# Reading the W13 face of an actinomycete DUF1048 protein

What does a binder meet around W13, the only tryptophan in this target? The target is a DUF1048 domain-containing protein from Actinomycetes. Near W13 lie the greasy side chains of I6, F39, V44 and L47. To one side runs a basic stretch with K21, K32 and R36, and at the other end sits acidic D45.

Target: MGVQDIVEGKRQWRAHMARVKALPPDYRIVYKEIQRYVFKVGPVDLLDGSLLSGIIDFFEEGVAAGRGVLELVGDDVAAFCDGLIKDSRT

The binder is a 93-residue minibinder made of helices joined by loops.

Starting design: SPLSRRELRRLARRAARLFGRNPGQTLRDLDRNLRRYFRRNGEDPDAADDAMRLVMMAYYAESEEEFDEDYDELGFDVSAEELELTLEFFRSL

The two are predicted to dock like this:
């Protein structure tokens, strides 16, 4: 059974948020929209941060490549998230 | 009966503290067990998912302001009865 210590889970979350805060402002705004959407409509078991961590990786790669955030996610953030949620269900 | 924002935040944060003390279960297991608990107590098990989301939102929020902003944006509709039942569940673990 997968287990996460409360102290370790909070540390990992804070580390993820620090990575987000280091992103350009437009990336940070879109990330927050994604986080809120996933919390609202995503399956509860995706709320452990694994999906969100993958998005942070993707965003950091886009920044390093000189891309704008809308180039990565498109102009419909909900559609982007729906696709990720659908794919995560196998 | 509707709760004030302050009361809702207080209850959700209390549930979040208890949630954090139960490291022996996955989110999948907690969700399944909370849904069963709701069903056993005559509540809609689908409402348990929204209650769990609210608890996790409170668990991860770094301030009351962040919680309020997220709650306003998300528009969850979790009743006082559902949140109290959720608290009861976590206390029983």
């Amino acid at each position: 059974m997968g287990v996460q210590d409360i102290v370790e889970g909070k540390r990992q979350w804070r580390a993820h948020m620090a990575r987000v805060k280091a992103l350009p402002p437009d990336y940070r705004i879109v990330y927050k929209e994604i986080q809120r959407y996933v919390f609202k409509v995503g399956p509860v078991d995706l709320l452990d941060g694994s999906l969100l961590s993958g998005i942070i990786d993707f965003f950091e790669e886009g920044v390093a490549a000189g891309r704008g955030v809308l180039e990565l996610v498109g102009d419909d953030v909900a559609a982007f998230c729906d696709g990720l949620i659908k794919d995560s269900r196998t | 009966s509707p709760l004030s924002r302050r009361e809702l935040r207080r209850l959700a944060r209390r549930a979040a503290r208890l949630f954090g003390r139960n490291p022996g279960q996955t989110l999948r297991d907690l969700d399944r067990n909370l849904r069963r608990y709701f069903r056993r107590n005559g509540e809609d098990p689908d409402a348990a998912d929204d209650a769990m989301r609210l608890v996790m939102m409170a668990y991860y929020a770094e301030s009351e302001e962040e919680f309020d902003e997220d709650y306003d944006e998300l528009g969850f509709d979790v009743s006082a009865e559902e949140l109290e039942l959720t608290l009861e569940f976590f206390r029983s673990l």

How does it sit there? L27, R28 and D31 on helix 2 face V44, D45, L47 and D48. Helix 3 brings M52, R53, M56, Y59 and Y60 across the greasy centre. E62, E66 and D70 form salt bridges with the basic stretch.

Everything here is computed, not measured: structures and rankings alike come from a model's own score for the interface. Each step mutates the best design so far, and its mutations are carried forward only if the result ranks higher.

## Helix 2 and the basic stretch

What happens if L27→R and E66→R are made together? L27, on helix 2, lies against D45, L47 and D48 of the target. E66, on helix 4, forms a salt bridge with K32.

The double mutant ranks lower. R27 gains a salt bridge with D48 and a hydrogen bond to the backbone of V44, but R66 now sits near K32 with the same charge. That repulsion is a likely cost, though the pair can't be separated.

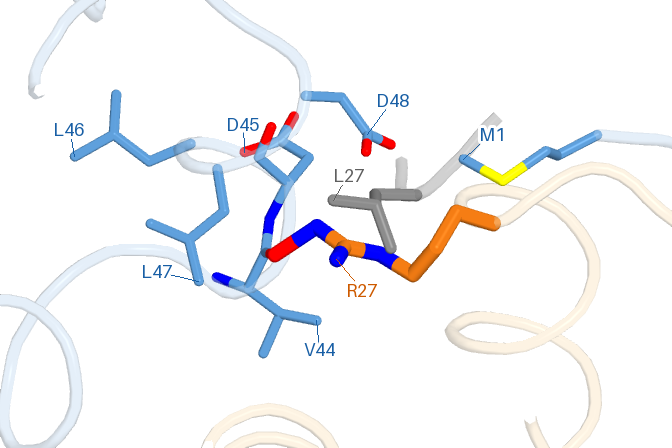
Close-up of L27→R, with the old side chain gray, the new one orange, and target residues including V44, D45, L47 and D48 blue. These views use one predicted model apiece and draw its polar contacts as dashes; some don't hold up in repeat predictions, and the text doesn't count them.

Can an aromatic ring replace the acid at E62→F? E62, in the loop after helix 3, forms a salt bridge with K21.

The mutant scores far below the best design so far. The model doesn't place F62 with confidence, so its contacts can't be read. Losing the negative charge opposite K21 is a plausible reason.

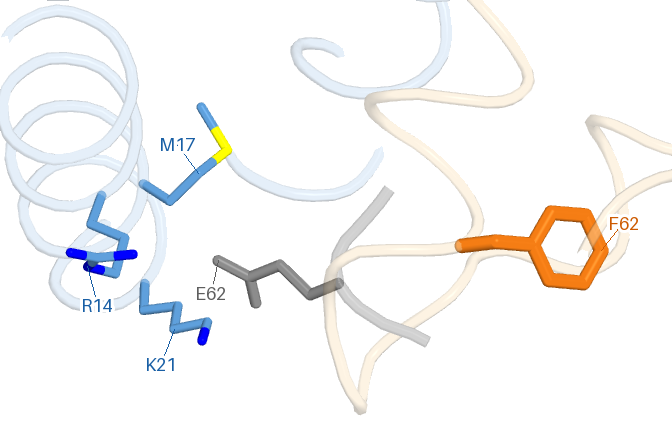
Close-up of E62→F, laid onto the earlier design's pose, near R14, M17 and K21.

Does D70 need its charge, or only its polarity? The mutation D70→Q tests this on helix 4, where D70 bridges both K32 and R36.

Q70 is predicted to destabilize the complex. It makes only slight contact with Q35, and the neighbouring E66 loses its salt bridge with K32. A neutral amide probably can't replace a negative charge between two basic residues.

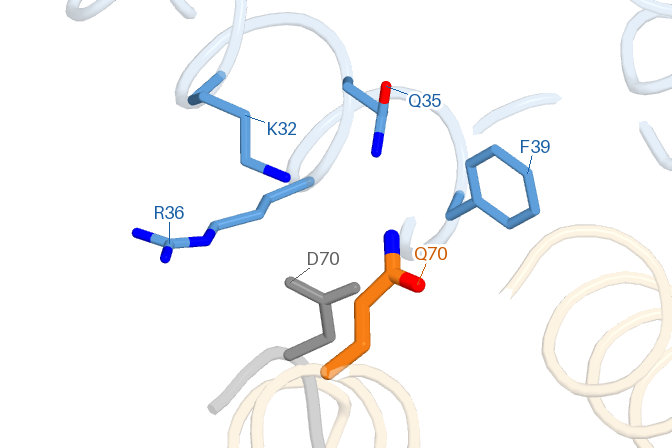
Close-up of D70→Q, with K32, Q35, R36 and F39 of the target.

## The centre of helix 3 and its acidic border

What if the centre becomes greasier, with D31→L on helix 2 and Y60→M on helix 3? D31 rests against V44, while Y60 lies against W13 and F39.

The pair comes out behind in the prediction. L31 still meets V44, and M60 still meets W13 and F39, even adding a backbone hydrogen bond to W13. But the binder shifts, and Y59 loses its contact with I6. The contacts don't show which mutation is to blame.

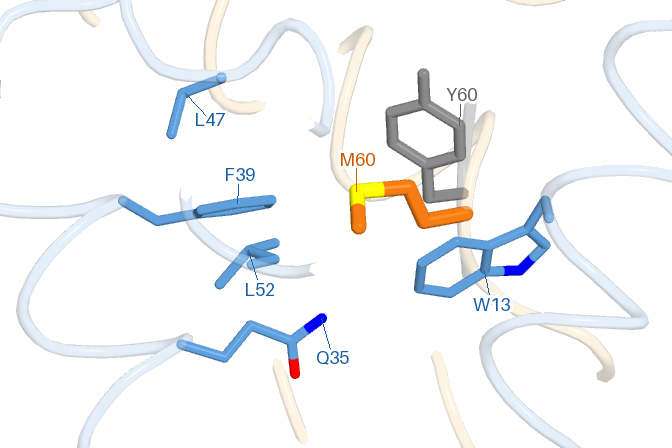
Close-up of Y60→M from the double mutant, with W13, Q35, F39, L47 and L52 of the target.

And Y60→M alone, from the same tyrosine against W13 and F39?

It also ranks lower. M60 touches the same two residues, so the contact list doesn't explain the drop. One inference is that an aromatic ring suits W13 and F39 better than a flexible thioether chain.

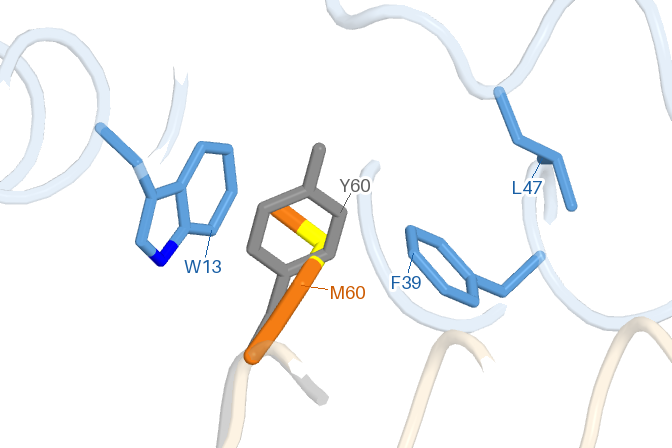
Close-up of Y60→M as a single mutation, with W13, F39 and L47 of the target.

Could M56→I and D70→N work together? M56, on helix 3, lies against L47; D70 holds its two salt bridges with K32 and R36.

This step scores below the best design so far. I56 reaches F39 as well as L47, but N70 has no lasting contact with the target, and Y59 loses its hydrogen bond to the backbone of I6. The missing charge at position 70 is a likely factor, while the effect of I56 remains unresolved.

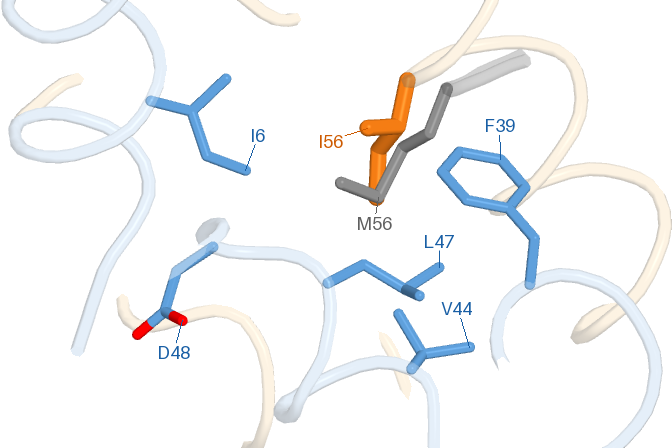
Close-up of M56→I, with I6, F39, V44, L47 and D48 of the target.

What do E62→K and E73→N do to the acidic border? E62 pairs with K21, and E73, on helix 4, lies along R36.

The double mutant is predicted to bind more weakly. N73 stays against R36, but K62 finds no stable partner. Placing a positive charge where K21 had an acid opposite it probably hurts, though N73 may contribute too.

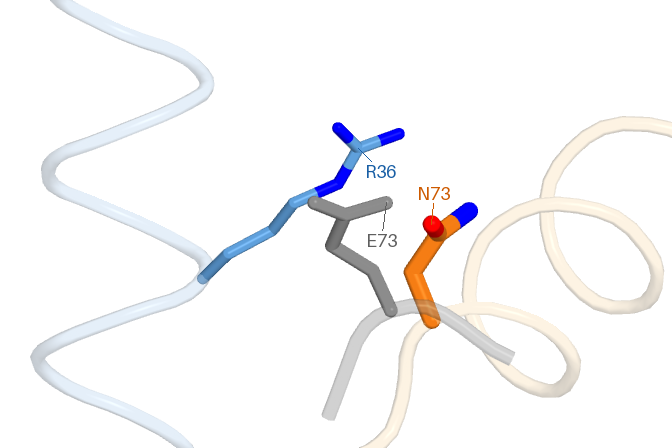
Close-up of E73→N beside R36 of the target.

## The first loop and the R53 anchor

Does the loop before helix 2 have room for something longer, as in P23→R? P23 only grazes D5 of the target.

The prediction hardly moves: this step ranks level with the best design so far, which stays as it is. R23 now lies against V7, but an arginine beside a greasy valine may bring little net benefit.

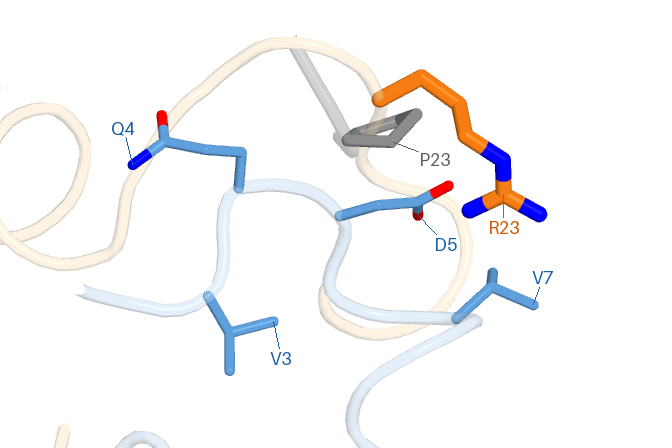
Close-up of P23→R, with V3, Q4, D5 and V7 of the target.

What if R53→M is combined with E62→K? R53, on helix 3, hydrogen-bonds to the backbone of F39 and G42 and lies against V44. E62 has its salt bridge with K21.

The pair ranks far lower. Neither new side chain is placed confidently, so the contacts can't explain the fall. Methionine can't replace arginine's hydrogen bonds, and lysine reverses the charge opposite K21; either could matter.

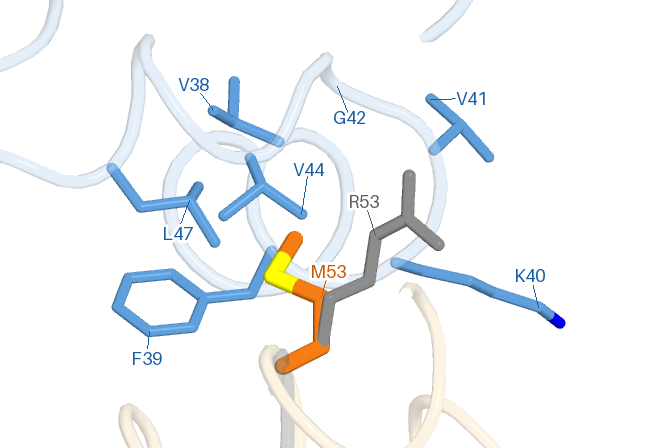
Close-up of R53→M, laid onto the earlier design's pose, with V38, F39, K40, V41, G42, V44 and L47 of the target.

Would two leucines, R53→L and M56→L, make a better greasy centre? The arginine holds the backbone of F39 and G42 and touches V44; the methionine lies against L47.

The double mutant comes out behind, and the binder moves. L53 and L56 make only light contact, mostly around F39. D50 gains a salt bridge with R36 and M57 reaches W13, but L27 loses D48 and D31 loses V44. The lost arginine hydrogen bonds are a probable part of the cost.

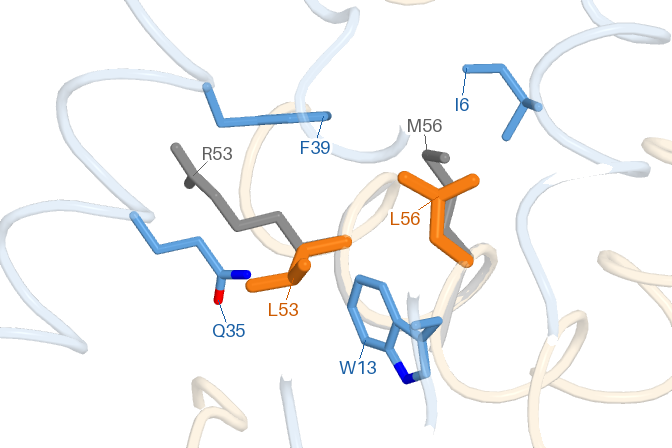
Close-up of R53→L and M56→L, with the old binder laid onto the new pose near I6, W13, Q35 and F39 of the target.

What of Q25→R, in the loop before helix 2, where Q25 just brushes G2?

This mutant ranks higher and becomes the best design so far, so R25 is carried forward. The residue's backbone now hydrogen-bonds with the backbone of I6. Since that bond doesn't use the arginine side chain, the contacts don't explain why arginine in particular helps.

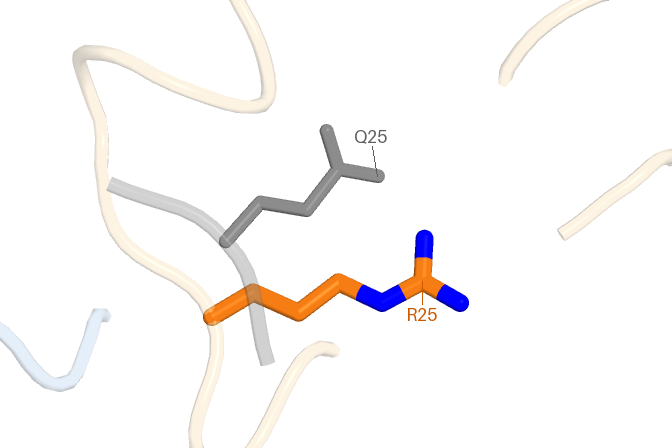
Close-up of Q25→R, where no target residue is close enough to be drawn.

## Around I6 and along helix 4

Can a larger ring serve at Y59→W, alongside E73→R? Y59, on helix 3, touches I6 and K10 and hydrogen-bonds to the backbone of I6. E73 lies against R36.

The pair scores below the best design so far. W59 keeps I6 and K10 but loses the side-chain hydrogen bond to I6. R73 forms a salt bridge with E33 yet sits near like-charged R36. The first loop also loses backbone hydrogen bonds to D5 and I6. Any of these could contribute.

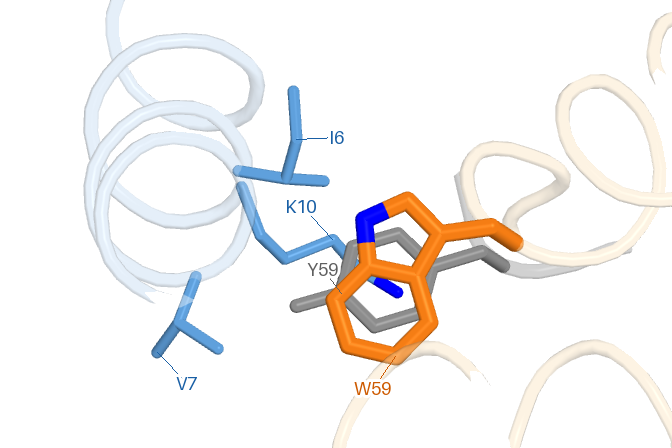
Close-up of Y59→W, with I6, V7 and K10 of the target.

How do N22→R and L74→Q fare together? N22, in the first loop, lightly touches I6; L74, on helix 4, lies against R36 and K40.

They are predicted to destabilize the complex by a wide margin. R22 touches I6 as lightly as before. Q74 hydrogen-bonds to the backbone of R36 and K40 but no longer lies against R36, and the loop's backbone bonds to D5 and I6 vanish. Q74's new bonds evidently don't make up for the losses, whichever mutation causes them.

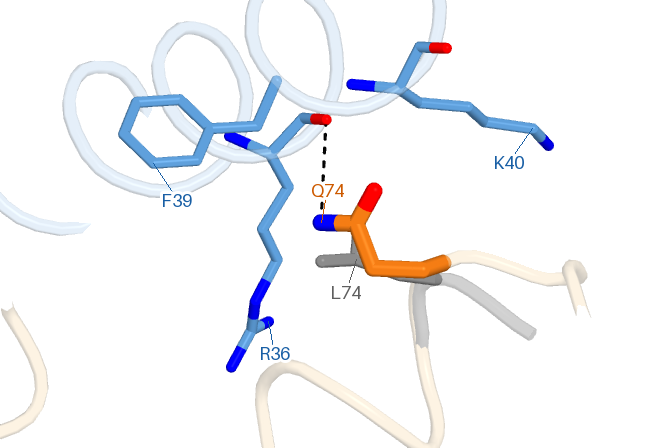
Close-up of L74→Q, with R36, F39 and K40 of the target.

Do larger aromatics help, with T26→Y and E73→W? T26, in the loop, brushes Q4 and I6, and E73 lies against R36.

This step ranks far lower. Y26 finds no lasting contact, while W73 still rests on R36. R25 loses its backbone bond with I6, and Y60 loses its contact with K10. Tyrosine's bulk may disturb the loop, but W73 could share the blame.

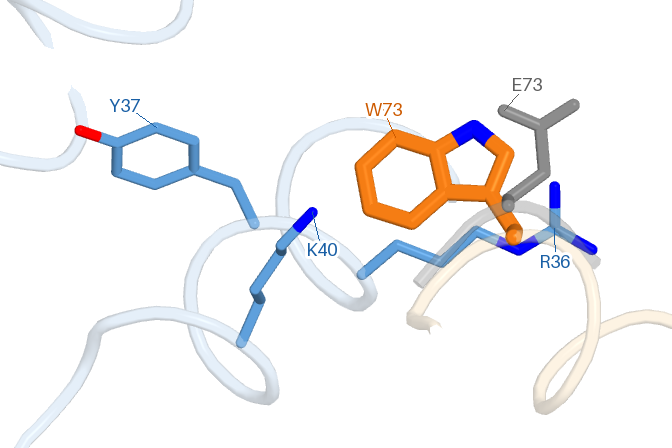
Close-up of E73→W, with R36, Y37 and K40 of the target.

## Charge and bulk across the whole face

If position 62 needs an acid, will a shorter one do, as in E62→D? The glutamate pairs with K21.

The aspartate falls far behind in the prediction. D62 pairs with R14 instead of K21. Its shorter side chain may not suit K21, but swapping one salt bridge for another doesn't fully explain so large a drop.

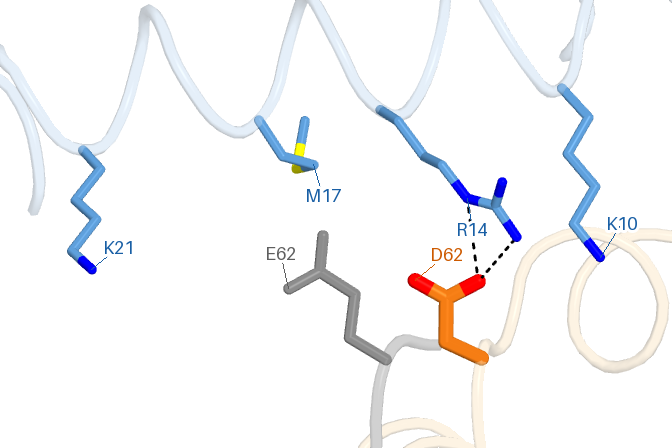
Close-up of E62→D, with K10, R14, M17 and K21 of the target.

What if tyrosine goes in twice, as R25→Y and D70→Y? R25 has its backbone bond with I6, and D70 its salt bridges with K32 and R36.

The double mutant is predicted to bind much more weakly. Y25 merely grazes M1, and Y70 turns to F39. Both salt bridges at position 70 go, as do the loop's backbone bonds. Losing the acid is a likely cost, but the two mutations can't be told apart.

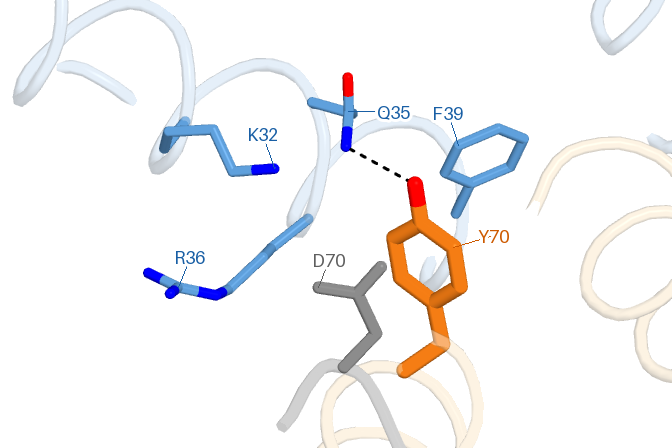
Close-up of D70→Y, with K32, Q35, R36 and F39 of the target.

Is there space for a ring at M52→Y? M52, on helix 3, lies against V44.

The single mutant scores far below the best design so far. Y52 still meets V44, but R53 no longer does, and the first loop loses its backbone bonds to D5 and I6. A bulky ring probably crowds a spot that suits methionine.

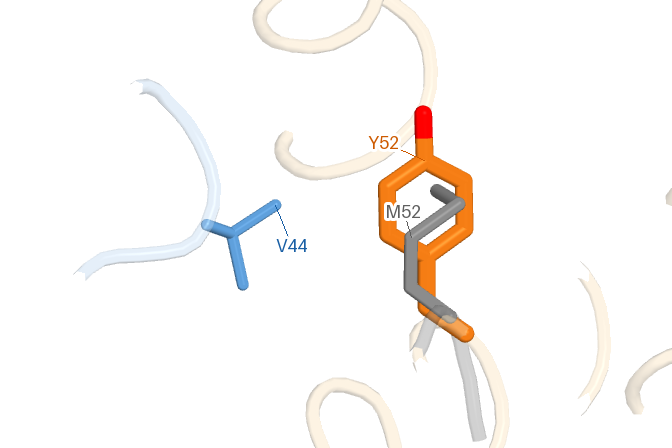
Close-up of M52→Y beside V44 of the target.

Could a ring work at D31→F, with Y60→M beside it? D31 rests against V44, while Y60 now touches K10, W13 and F39.

The pair ranks far lower. Neither new side chain is placed with confidence, so the contacts offer no explanation. Y60→M already costs rank alone; how much F31 adds stays unknown.

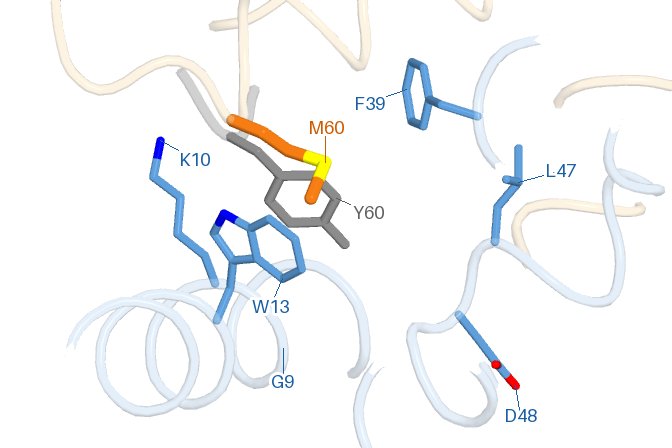
Close-up of Y60→M from the double mutant with D31→F, with G9, K10, W13, F39, L47 and D48 of the target.

What if L27→V trims one side chain while D31→L makes its neighbour greasier? L27 lies against V44, D45, L47 and D48; D31 meets V44.

The double mutant comes out ahead and becomes the best design so far, so both mutations are kept. V27 and L31 both lie against V44, R53 also reaches L47, and M57 reaches F39. Two nonpolar side chains probably suit V44 better than a pair that includes a charged aspartate, though the share of each is unknown.

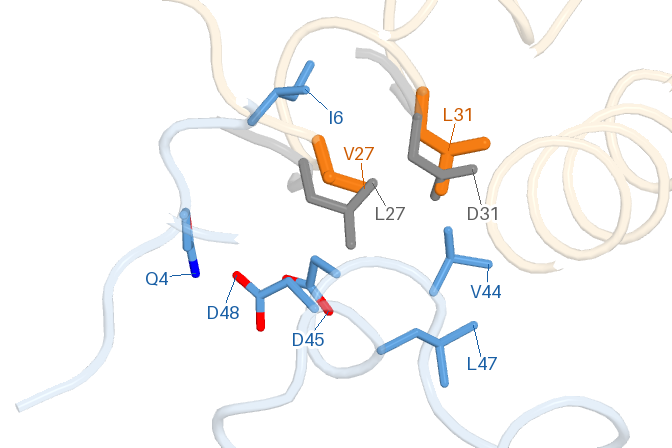
Close-up of L27→V and D31→L, with Q4, I6, V44, D45, L47 and D48 of the target.

This last design is the overall best. It carries Q25→R, L27→V and D31→L, and ranks far above the start.

Final design: SPLSRRELRRLARRAARLFGRNPGRTVRDLLRNLRRYFRRNGEDPDAADDAMRLVMMAYYAESEEEFDEDYDELGFDVSAEELELTLEFFRSL

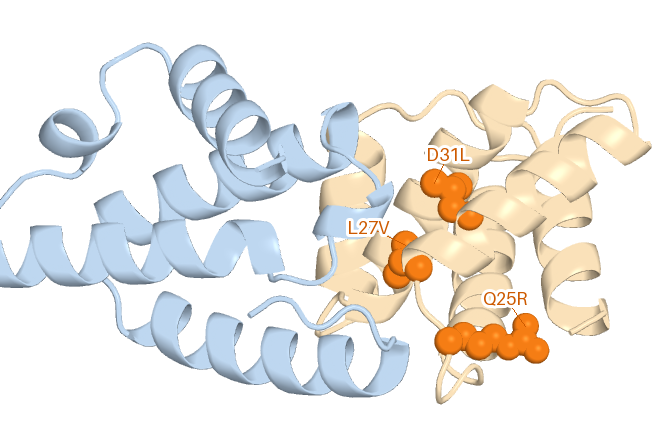
The whole final complex, with the target pale blue, the binder pale orange, and the side chains that differ from the start as orange spheres.

## What this target wants from a binder

Which positions carry the interface? The predictions favor three groups.

Facing K21, K32 and R36, they favor acids. E62 is the clearest case: phenylalanine and even aspartate fall far behind alone, and lysine appears only in losing pairs. At D70, glutamine loses alone, and asparagine and tyrosine lose in pairs. E66 and E73 are best left acidic, though their replacements were only tested in company.

Around W13, F39 and V44, they favor shape as well as greasiness. Y60 should stay aromatic, since methionine ranks lower alone. M52 should stay slim and flexible, since tyrosine ranks far lower. Beside V44, valine at 27 and leucine at 31 do well together. R53 is worth keeping for its hydrogen bonds to the target's backbone, but its replacements were never tested alone.

Near I6, they favor R25, for reasons the contacts leave open, and a loop that keeps its backbone bonds to D5 and I6. Those bonds are missing in several of the weakest variants, though that may be a symptom rather than a cause.

What should be avoided? Positive or neutral side chains opposite the basic stretch, and added bulk against V44 at position 52. A new contact isn't proof of a gain either: several variants form one and still rank lower.